Biochemist: The target is human nucleolar MIF4G domain-containing protein 1 (NOM1): KKHVKGLLNRLSEPNMASISGQLEELYMAHSRKDMNDTLTSALMGACVTASAMPSRLMMEHVLLVSILHHTVGIEVGAHFLEAVVRKFDAIYKYGSEGKECDNLFTVIAHLYNFHVVQSLLIFDILKKLIGTFTEKDIELILLMLKNVGFSLRKDDALSLKELITEAQTKASGAGSEFQDQTRIRFMLETMLALKNND

The starting antibody Fv, numbered sequentially along each chain, is: VH: QVQLVQSGAEVKKPGSSVKVSCKASGYTFDSYAMHWVRQAPGQGLEWIGRIIPIFDTANYNQKFKGRATITADKSTSTAYMELSSLRSEDTAVYYCARDRIYSGSYFDYWGQGTLVTVSS VL: QIQLTQSPSSLSASVGDRVTITCSASSSVHYMYWYQQKPGKAPKAWIYYASSLESGVPSRFSGSGSGTDYTLTISSLQPEDFATYYCQQYHRYPLTFGGGTKVEIK

Predicted complex (target, then binder):
């Protein structure tokens, strides 16, 4: 427990192979469940805070998860992803005072980019946000597209086109409810740029 | 122990609707998606759609869009699939299958199946 | 949609034989999944991520492949292996299955 936190505190790109190797050895020495619980708890504490985390540091932590997901077993990534999604859902429903919601969403984006999460889950989340279409939803959509938009187009251009069409329909119906139309326009411009490979 | 228990066999007339239930136990219902897959007699497997209870969102095979409705009741850990405007070619065994969407999206447990027979 | 073509559609083999089943996707997928189904029963998860065996699957089974071409191999066929095997993709909606390969006693 404390050992895992110590390894994560020292994590960097140059020592990634050493840190992952030590964690793999711990997985061989302890129950899979205990290790998944311990690792996920430590990662959530490091990555998902009220304050902004430096983008590169967050990415290094998620990369470690991806490495262990592929070398130790898919339950490593699955356990972490589930915790992230559940925490995101809870914070999303009850509001966020800090950067926790954004950090959680960015972790999901990195998990997709590192091949732990498939595009279908990303599209499902984006479809939900487009359906509810609040100002917070628009900011979350923009955050996801910034991080994974190109990868989504590469993986499933048809689904991306359908998502854009749905967003356009929602935007045309939402004019009088929103105080700031600029973010809606920017979202639509961002989506159209992704469709057109810009 | 994970169990998916489906409602019993049904005989329906063309043009009617059927609603099949799938009661889940032995796991956290919100941790998984629930899929519906059918198999006509002597035929292969055909995906109908799925629901993710935590997001309360469903996706459908376009072949069934407009006829299929998939819902979930989190309080009873039960998923439902309703198919309307039934035809004789809808005669099949209907399965629910769970998918731990967090672990790479395959169907690790299946219900026992519900035979739906559509005949005049 | 991504079409999966399994080959052969059926085969007859003897206990002890090596059996190879192929699954070809109409476009590249990240992973392939395999299910075993016996008559009158629901399918069972068998192989995931193209090559990882589900719990309880005997080591005589293996999976391989990437991109569009995937295989399931049984190194030494046993009586309990007579079943229909399906491949499945989860790369893109709609989820699709191969047509199945029925393995029968010769």
């Amino acid at each position: 427990k404390k050992h895992v936190k110590g390894l994560l505190n020292r994590l960097s790109e140059p020592n990634m192979a050493s840190i992952s190797g030590q964690l793999e050895e711990l997985y061989m020495a302890h129950s899979r469940k205990d290790m998944n619980d311990t690792l996920t708890s430590a990662l959530m504490g490091a990555c998902v805070t009220a304050s902004a985390m430096p983008s590169r540091l967050m990415m290094e932590h998620v990369l470690l998860v991806s490495i262990l997901h592929h070398t130790v077993g898919i339950e490593v990534g699955a356990h972490f992803l589930e915790a992230v999604v559940r925490k995101f859902d809870a914070i999303y429903k009850y509001g966020s005072e800090g950067k926790e919601c954004d950090n959680l969403f960015t972790v999901i984006a990195h998990l997709y980019n590192f091949h732990v999460v498939q595009s279908l889950l990303i599209f499902d989340i984006l479809k939900k946000l487009i359906g509810t279409f609040t100002e917070k939803d628009i900011e979350l959509i923009l955050l996801m597209l910034k991080n994974v938009g190109f990868s989504l187009r590469k993986d499933d251009a048809l689904s991306l086109k359908e998502l854009i069409t749905e967003a356009q329909t929602k935007a045309s119906g939402a004019g009088s409810e929103f105080q700031d139309q600029t973010r809606i326009r920017f979202m639509l411009e961002t989506m159209l740029a992704l469709k057109n490979n810009d | 122990q994970v169990q998916l228990v489906q409602s019993g066999a049904e005989v329906k007339k063309p043009g009617s609707s059927v609603k099949v239930s799938c009661k889940a136990s032995g796991y956290t219902f919100d941790s998984y998606a629930m899929h519906w897959v059918r198999q006509a007699p002597g035929q292969g497997l055909e995906w109908i759609g799925r629901i993710i209870p935590i997001f309360d969102t469903a996706n459908y095979n376009q072949k069934f869009k407009g006829r299929a409705t998939i819902t979930a009741d989190k309080s009873t850990s039960t998923a439902y699939m309703e198919l309307s405007s039934l035809r004789s070619e809808d005669t099949a065994v209907y399965y629910c299958a769970r998918d731990r969407i967090y672990s790479g999206s395959y169907f690790d447990y299946w219900g026992q199946g519900t035979l739906v027979t559509v005949s005049s | 949609q991504i079409q999966l073509t399994q080959s052969p559609s059926s085969l007859s083999a003897s206990v002890g034989d090596r059996v190879t089943i192929t699954c070809s996707a109409s476009s590249s997928v990240h992973y392939m999944y395999w299910y075993q189904q016996k008559p009158g029963k629901a399918p069972k998860a068998w192989i995931y991520y193209a090559s990882s065996l589900e719990s309880g699957v005997p080591s005589r089974f293996s999976g391989s492949g990437s991109g569009t071409d995937y295989t399931l191999t049984i190194s030494s066929l046993q009586p309990e292996d007579f079943a229909t095997y399906y491949c499945q993709q989860y790369h893109r909606y709609p989820l699709t299955f191969g047509g199945g390969t029925k393995v029968e006693i010769k």

Structural biologist: All structures and outcomes here are computed predictions, plausible but untested by experiment.

Biochemist: What happens with leucine in place of heavy-chain Ile101 and histidine in place of heavy-chain Gly104?

Structural biologist: The original residues only graze the target's Leu121 and Gln118, respectively. The variant ranks worse than the start. The histidine hydrogen-bonds to the backbone of target His115, but contacts elsewhere with target Glu82, Arg86 and Asp124 disappear, perhaps outweighing that gain.

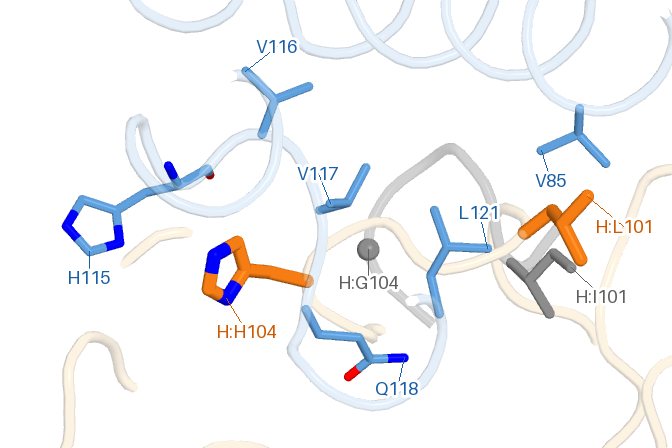
Heavy-chain Leu101 and His104 replacements near target Val85, His115 and Gln118, with old side chains gray, new ones orange and target residues blue. Throughout, dashed lines are the polar contacts of just the one model drawn; the description keeps to bonds found in a majority of the models.

Biochemist: And tryptophan in place of heavy-chain Ile54?

Structural biologist: The isoleucine rests against target Arg86 and Asp89. The modelled interaction gets weaker. Tryptophan reaches target Val85 and Phe88 instead, while heavy-chain Phe55 loses Val85, suggesting that the large ring crowds its neighbor.

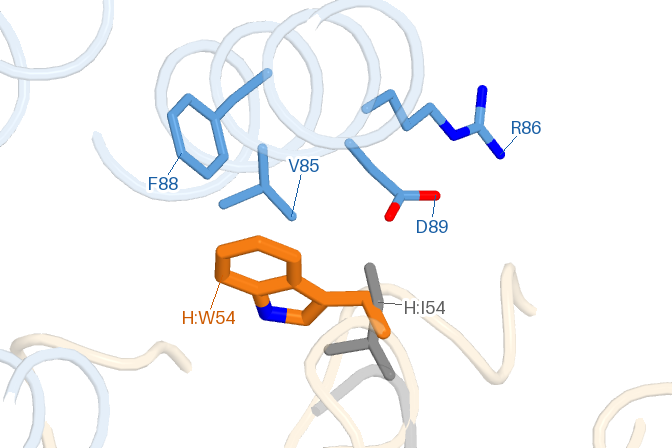
Tryptophan in place of heavy-chain Ile54, with target Val85, Arg86, Phe88 and Asp89.

Biochemist: What about leucine in place of heavy-chain Ile101 with tyrosine in place of light-chain Leu95?

Structural biologist: The old side chains brush target Leu121 and Leu120, respectively. This ranks far worse than the start. Tyrosine meets Leu120, and leucine settles against target His69, Ile74 and Ala78. Heavy-chain Tyr102 loses target Ala78 and Glu82, so its loop may be rearranging unfavorably.

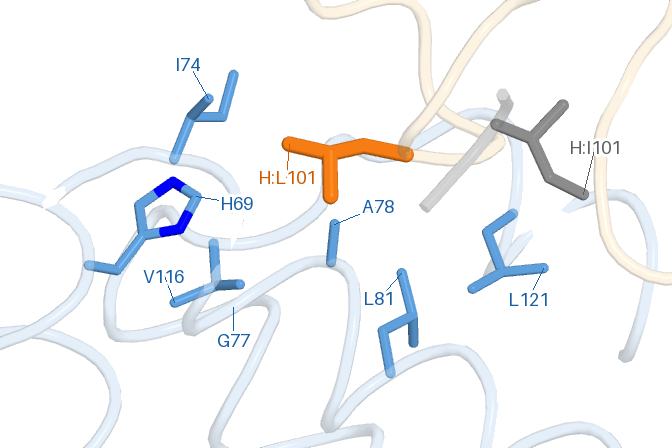
Leucine in place of heavy-chain Ile101, with target His69, Ile74, Ala78 and Leu121.

Biochemist: Suppose that same leucine comes with serine in place of light-chain His91.

Structural biologist: The histidine lightly touches target Ser119, Leu120 and Asp155. The pair ranks worse, so the start remains the best design so far. Leucine contacts target Leu81, but hydrogen bonds from heavy-chain Ser31 to target Glu82 and light-chain Tyr33 to target Gln118 vanish. Neither replacement can be blamed separately.

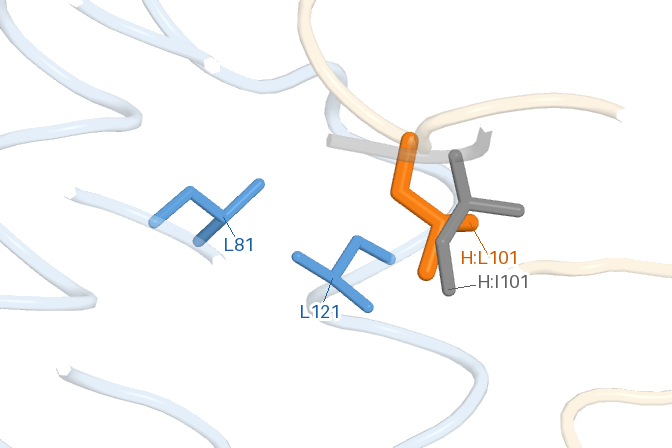
Leucine in place of heavy-chain Ile101, with target Leu81 and Leu121.

Biochemist: How about isoleucine in place of heavy-chain Thr57 and lysine in place of light-chain Arg92?

Structural biologist: The threonine hardly reaches target Lys128; the arginine forms a salt bridge with target Asp156 and a hydrogen bond to the Asp155 backbone. The modelled interaction gets stronger, making this the best design so far. Isoleucine lies against target Asp124 and Lys128, plausibly covering their side-chain carbons. The new lysine still touches Asp156 but makes neither polar bond.

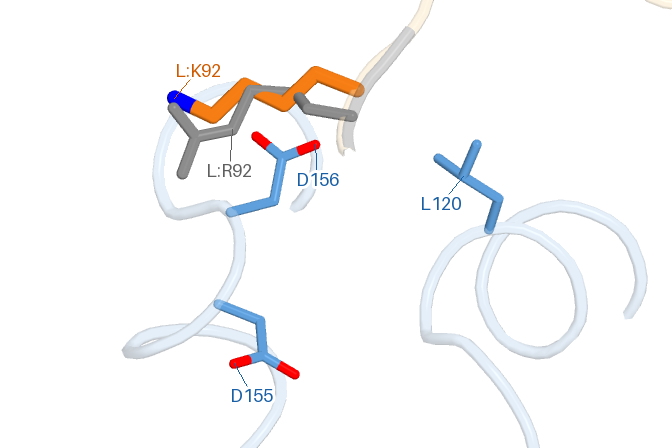
Lysine in place of light-chain Arg92, with target Asp155 and Asp156.

Biochemist: From there, what of histidine in place of heavy-chain Ser31, lysine in place of heavy-chain Arg100 and threonine in place of light-chain Tyr90?

Structural biologist: Serine hydrogen-bonds to target Glu82 and Arg86, arginine pairs with target Glu75, and tyrosine leans on target Leu120. The ranking hardly moves, and nothing is kept. Histidine still contacts both partners, lysine preserves the salt bridge, and threonine bonds to target Gln118, apparently an even trade.

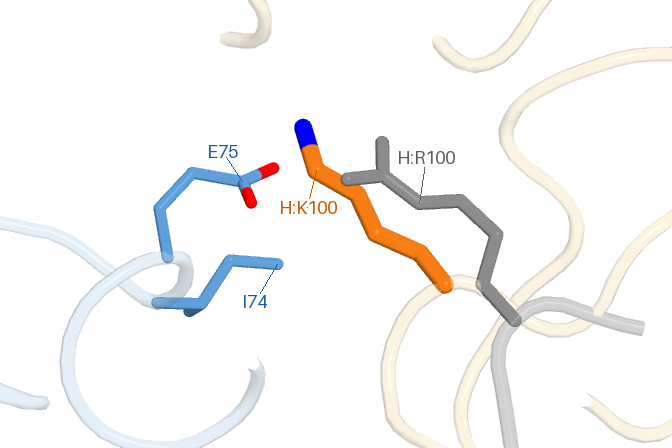
Lysine in place of heavy-chain Arg100, with target Ile74 and Glu75.

Biochemist: And glutamate in place of heavy-chain Ile57, with histidines in place of heavy-chain Ser105 and light-chain Tyr93?

Structural biologist: On the target, the isoleucine contacts Asp124 and Lys128, the serine Gln118, and the tyrosine Leu120 and Asp124. This variant ranks far worse. Its placement is too uncertain to read contacts from, so repulsion between glutamate and Asp124 is only a guess.

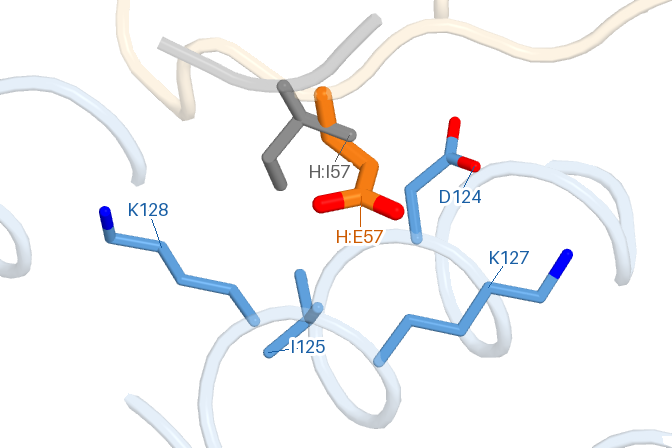
Glutamate in place of heavy-chain Ile57, with target Asp124, Lys127 and Lys128.

Biochemist: What about tyrosine in place of heavy-chain Ile57, leucine in place of heavy-chain Ile101 and arginine in place of light-chain Lys92?

Structural biologist: In that order, the outgoing residues cover target Asp124 and Lys128, skim Leu121 and touch Asp156. The modelled interaction is essentially unchanged, and the variant is set aside. Tyrosine keeps both contacts and adds target Lys127, leucine sits against Leu121, and arginine recovers its polar bonds. Heavy-chain position 57 seems to accommodate a ring.

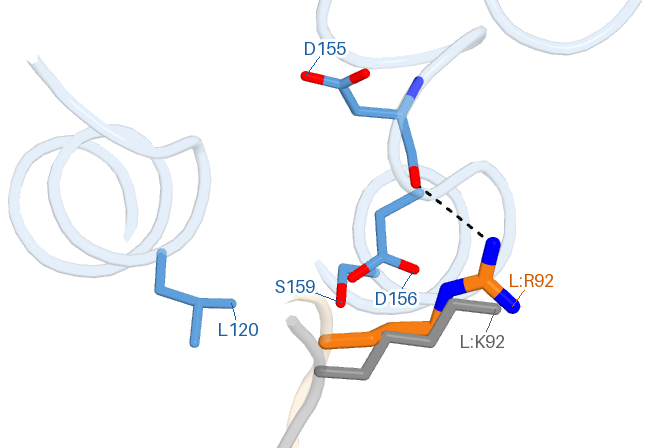
Arginine in place of light-chain Lys92, with target Asp155, Asp156 and Ser159.

Biochemist: Suppose those leucine and arginine replacements come instead with glycine in place of heavy-chain Tyr27 and serine in place of heavy-chain Thr28.

Structural biologist: The tyrosine has no lasting target contact, and the threonine just brushes target Arg86. This ranks slightly better, so all four replacements carry forward. Serine hydrogen-bonds to target Glu82, which may help. Glycine makes no stable contact, leucine only faint ones, and arginine touches target Asp156 without a salt bridge.

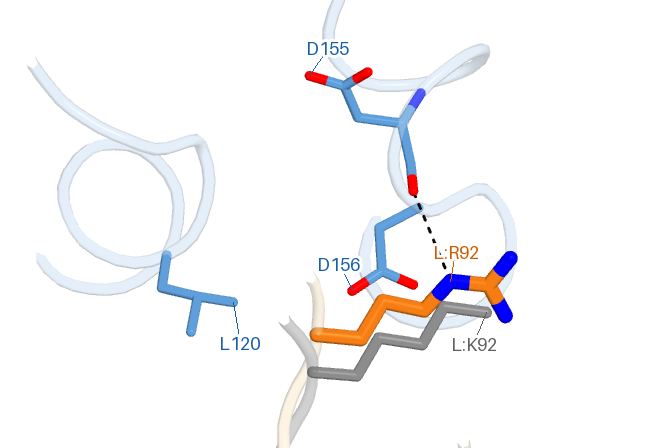
Arginine in place of light-chain Lys92, with target Leu120, Asp155 and Asp156.

Biochemist: What if the heavy chain gets tyrosine in place of Gly27 and threonines in place of Ser28 and Ile57?

Structural biologist: Glycine has no regular partner, serine bonds to target Glu82, and isoleucine covers target Asp124 and Lys128. The modelled interaction gets much weaker. Heavy-chain Thr28 keeps the Glu82 bond, but Thr57 falls out of contact, and heavy-chain Asn59 and light-chain Tyr93 each lose a contact with Asp124. That points toward the isoleucine mattering, without isolating it.

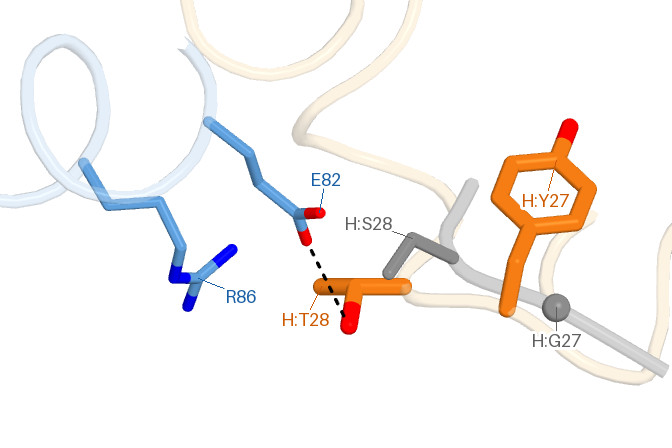
Heavy-chain Tyr27 and Thr28 replacements, with target Glu82 and Arg86.

Biochemist: And threonine in place of heavy-chain Ser28 with arginine in place of heavy-chain Ile54?

Structural biologist: Serine bonds to target Glu82, while isoleucine lies across target Val85, Arg86 and Asp89. The variant ranks worse than the best design so far. Threonine loses the hydrogen bond. Arginine forms a salt bridge with Asp89 but brings positive charge beside Arg86, which loses its own bridge to heavy-chain Asp30. Repulsion probably contributes.

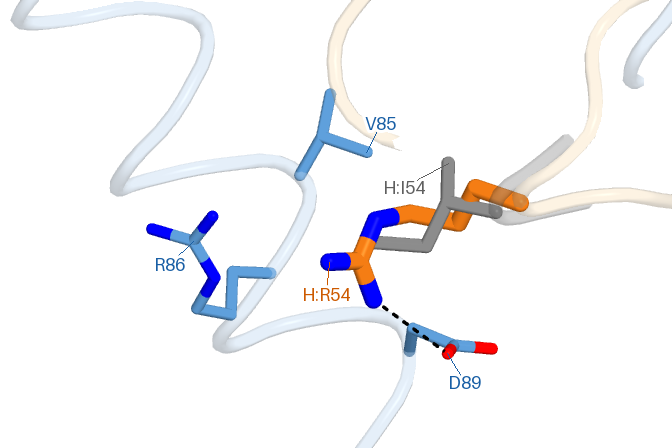
Arginine in place of heavy-chain Ile54, with target Val85, Arg86 and Asp89.

Biochemist: How does that threonine fare with phenylalanine in place of heavy-chain Tyr102?

Structural biologist: Here the tyrosine sits against target His69, Ile74 and Ala78. The variant ranks about level and is not adopted. Phenylalanine shifts to target Leu81, Val85 and Leu121, seemingly exchanging one largely nonpolar patch for another.

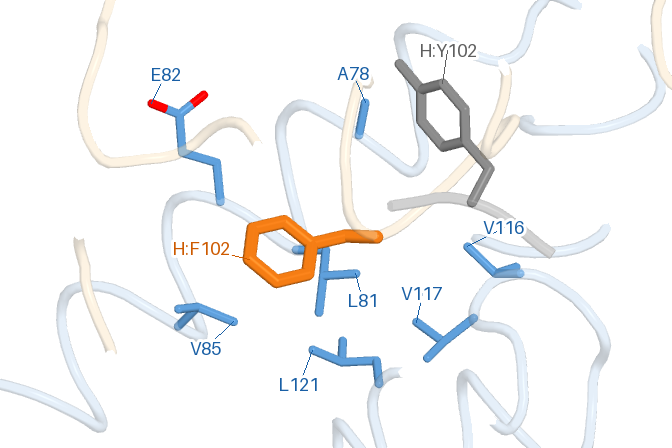
Phenylalanine in place of heavy-chain Tyr102, with target Leu81, Val85 and Leu121.

Biochemist: And the same threonine with serine in place of heavy-chain Gly104?

Structural biologist: The glycine scarcely meets target Gln118. There is no appreciable change in the modelled interaction, so the best design so far stands. The new serine only grazes target Ile74. Threonine again loses the bond to target Glu82, suggesting that bond is dispensable.

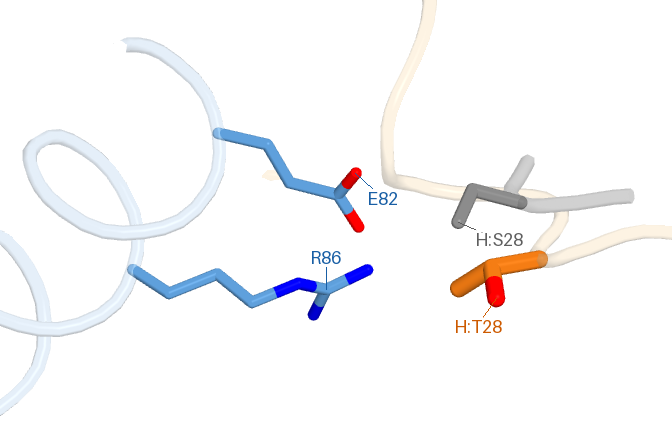
Threonine in place of heavy-chain Ser28, with target Glu82 and Arg86.

Biochemist: What about alanines in place of heavy-chain Ser103 and light-chain Tyr49?

Structural biologist: The serine lies along target His115, Val116 and Val117, hydrogen-bonding to the backbones of the first two. The tyrosine bonds to target His69 and touches Ile74. This ranks better, and both replacements are kept. Heavy-chain Ala103 retains the packing and the backbone bond to Val116, while light-chain Ala49 has no persistent contact. Target Gln118 gains hydrogen bonds from light-chain Tyr90 and the heavy-chain Leu101 backbone, so smaller side chains may let the loops settle around it.

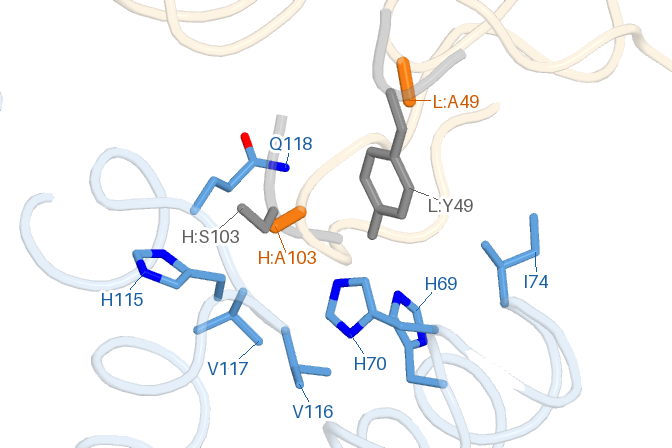
Heavy-chain Ala103 and light-chain Ala49 replacements, with target His69, Ile74 and His115 through Gln118.

Biochemist: Which design is best overall?

Structural biologist: That one, which ranks far better than the start and has a confidently predicted interface. It carries heavy-chain Gly27, Ser28, Ile57, Leu101 and Ala103, plus light-chain Ala49: VH: QVQLVQSGAEVKKPGSSVKVSCKASGGSFDSYAMHWVRQAPGQGLEWIGRIIPIFDIANYNQKFKGRATITADKSTSTAYMELSSLRSEDTAVYYCARDRLYAGSYFDYWGQGTLVTVSS VL: QIQLTQSPSSLSASVGDRVTITCSASSSVHYMYWYQQKPGKAPKAWIYAASSLESGVPSRFSGSGSGTDYTLTISSLQPEDFATYYCQQYHRYPLTFGGGTKVEIK

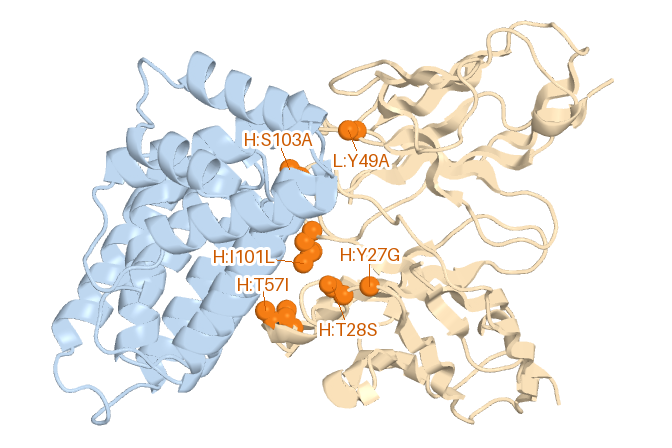
The final complex, with the target pale blue, the binder pale orange and side chains differing from the start as orange spheres.

Biochemist: So what does this target want from a binder?

Structural biologist: The predictions favor nonpolar side chains against its helices: heavy-chain Ile54 and Phe55 around target Val85, isoleucine or perhaps tyrosine at heavy-chain 57 over target Asp124 and Lys128, and an aromatic ring at heavy-chain 102. Light-chain Tyr90 and Tyr93 cover target Leu120. Small residues at heavy-chain 103 and light-chain 49 are favored as a pair, alongside hydrogen bonds to target Gln118.

Complementary charges surround this packing. Heavy-chain Asp30, Arg50 and Arg100 meet target Arg86, Asp124 and Glu75, respectively, and light-chain Arg92 meets target Asp156.

The predictions argue against tryptophan at heavy-chain 54. Less certainly, because other replacements accompany them, they also disfavor arginine there and threonine or glutamate at heavy-chain 57.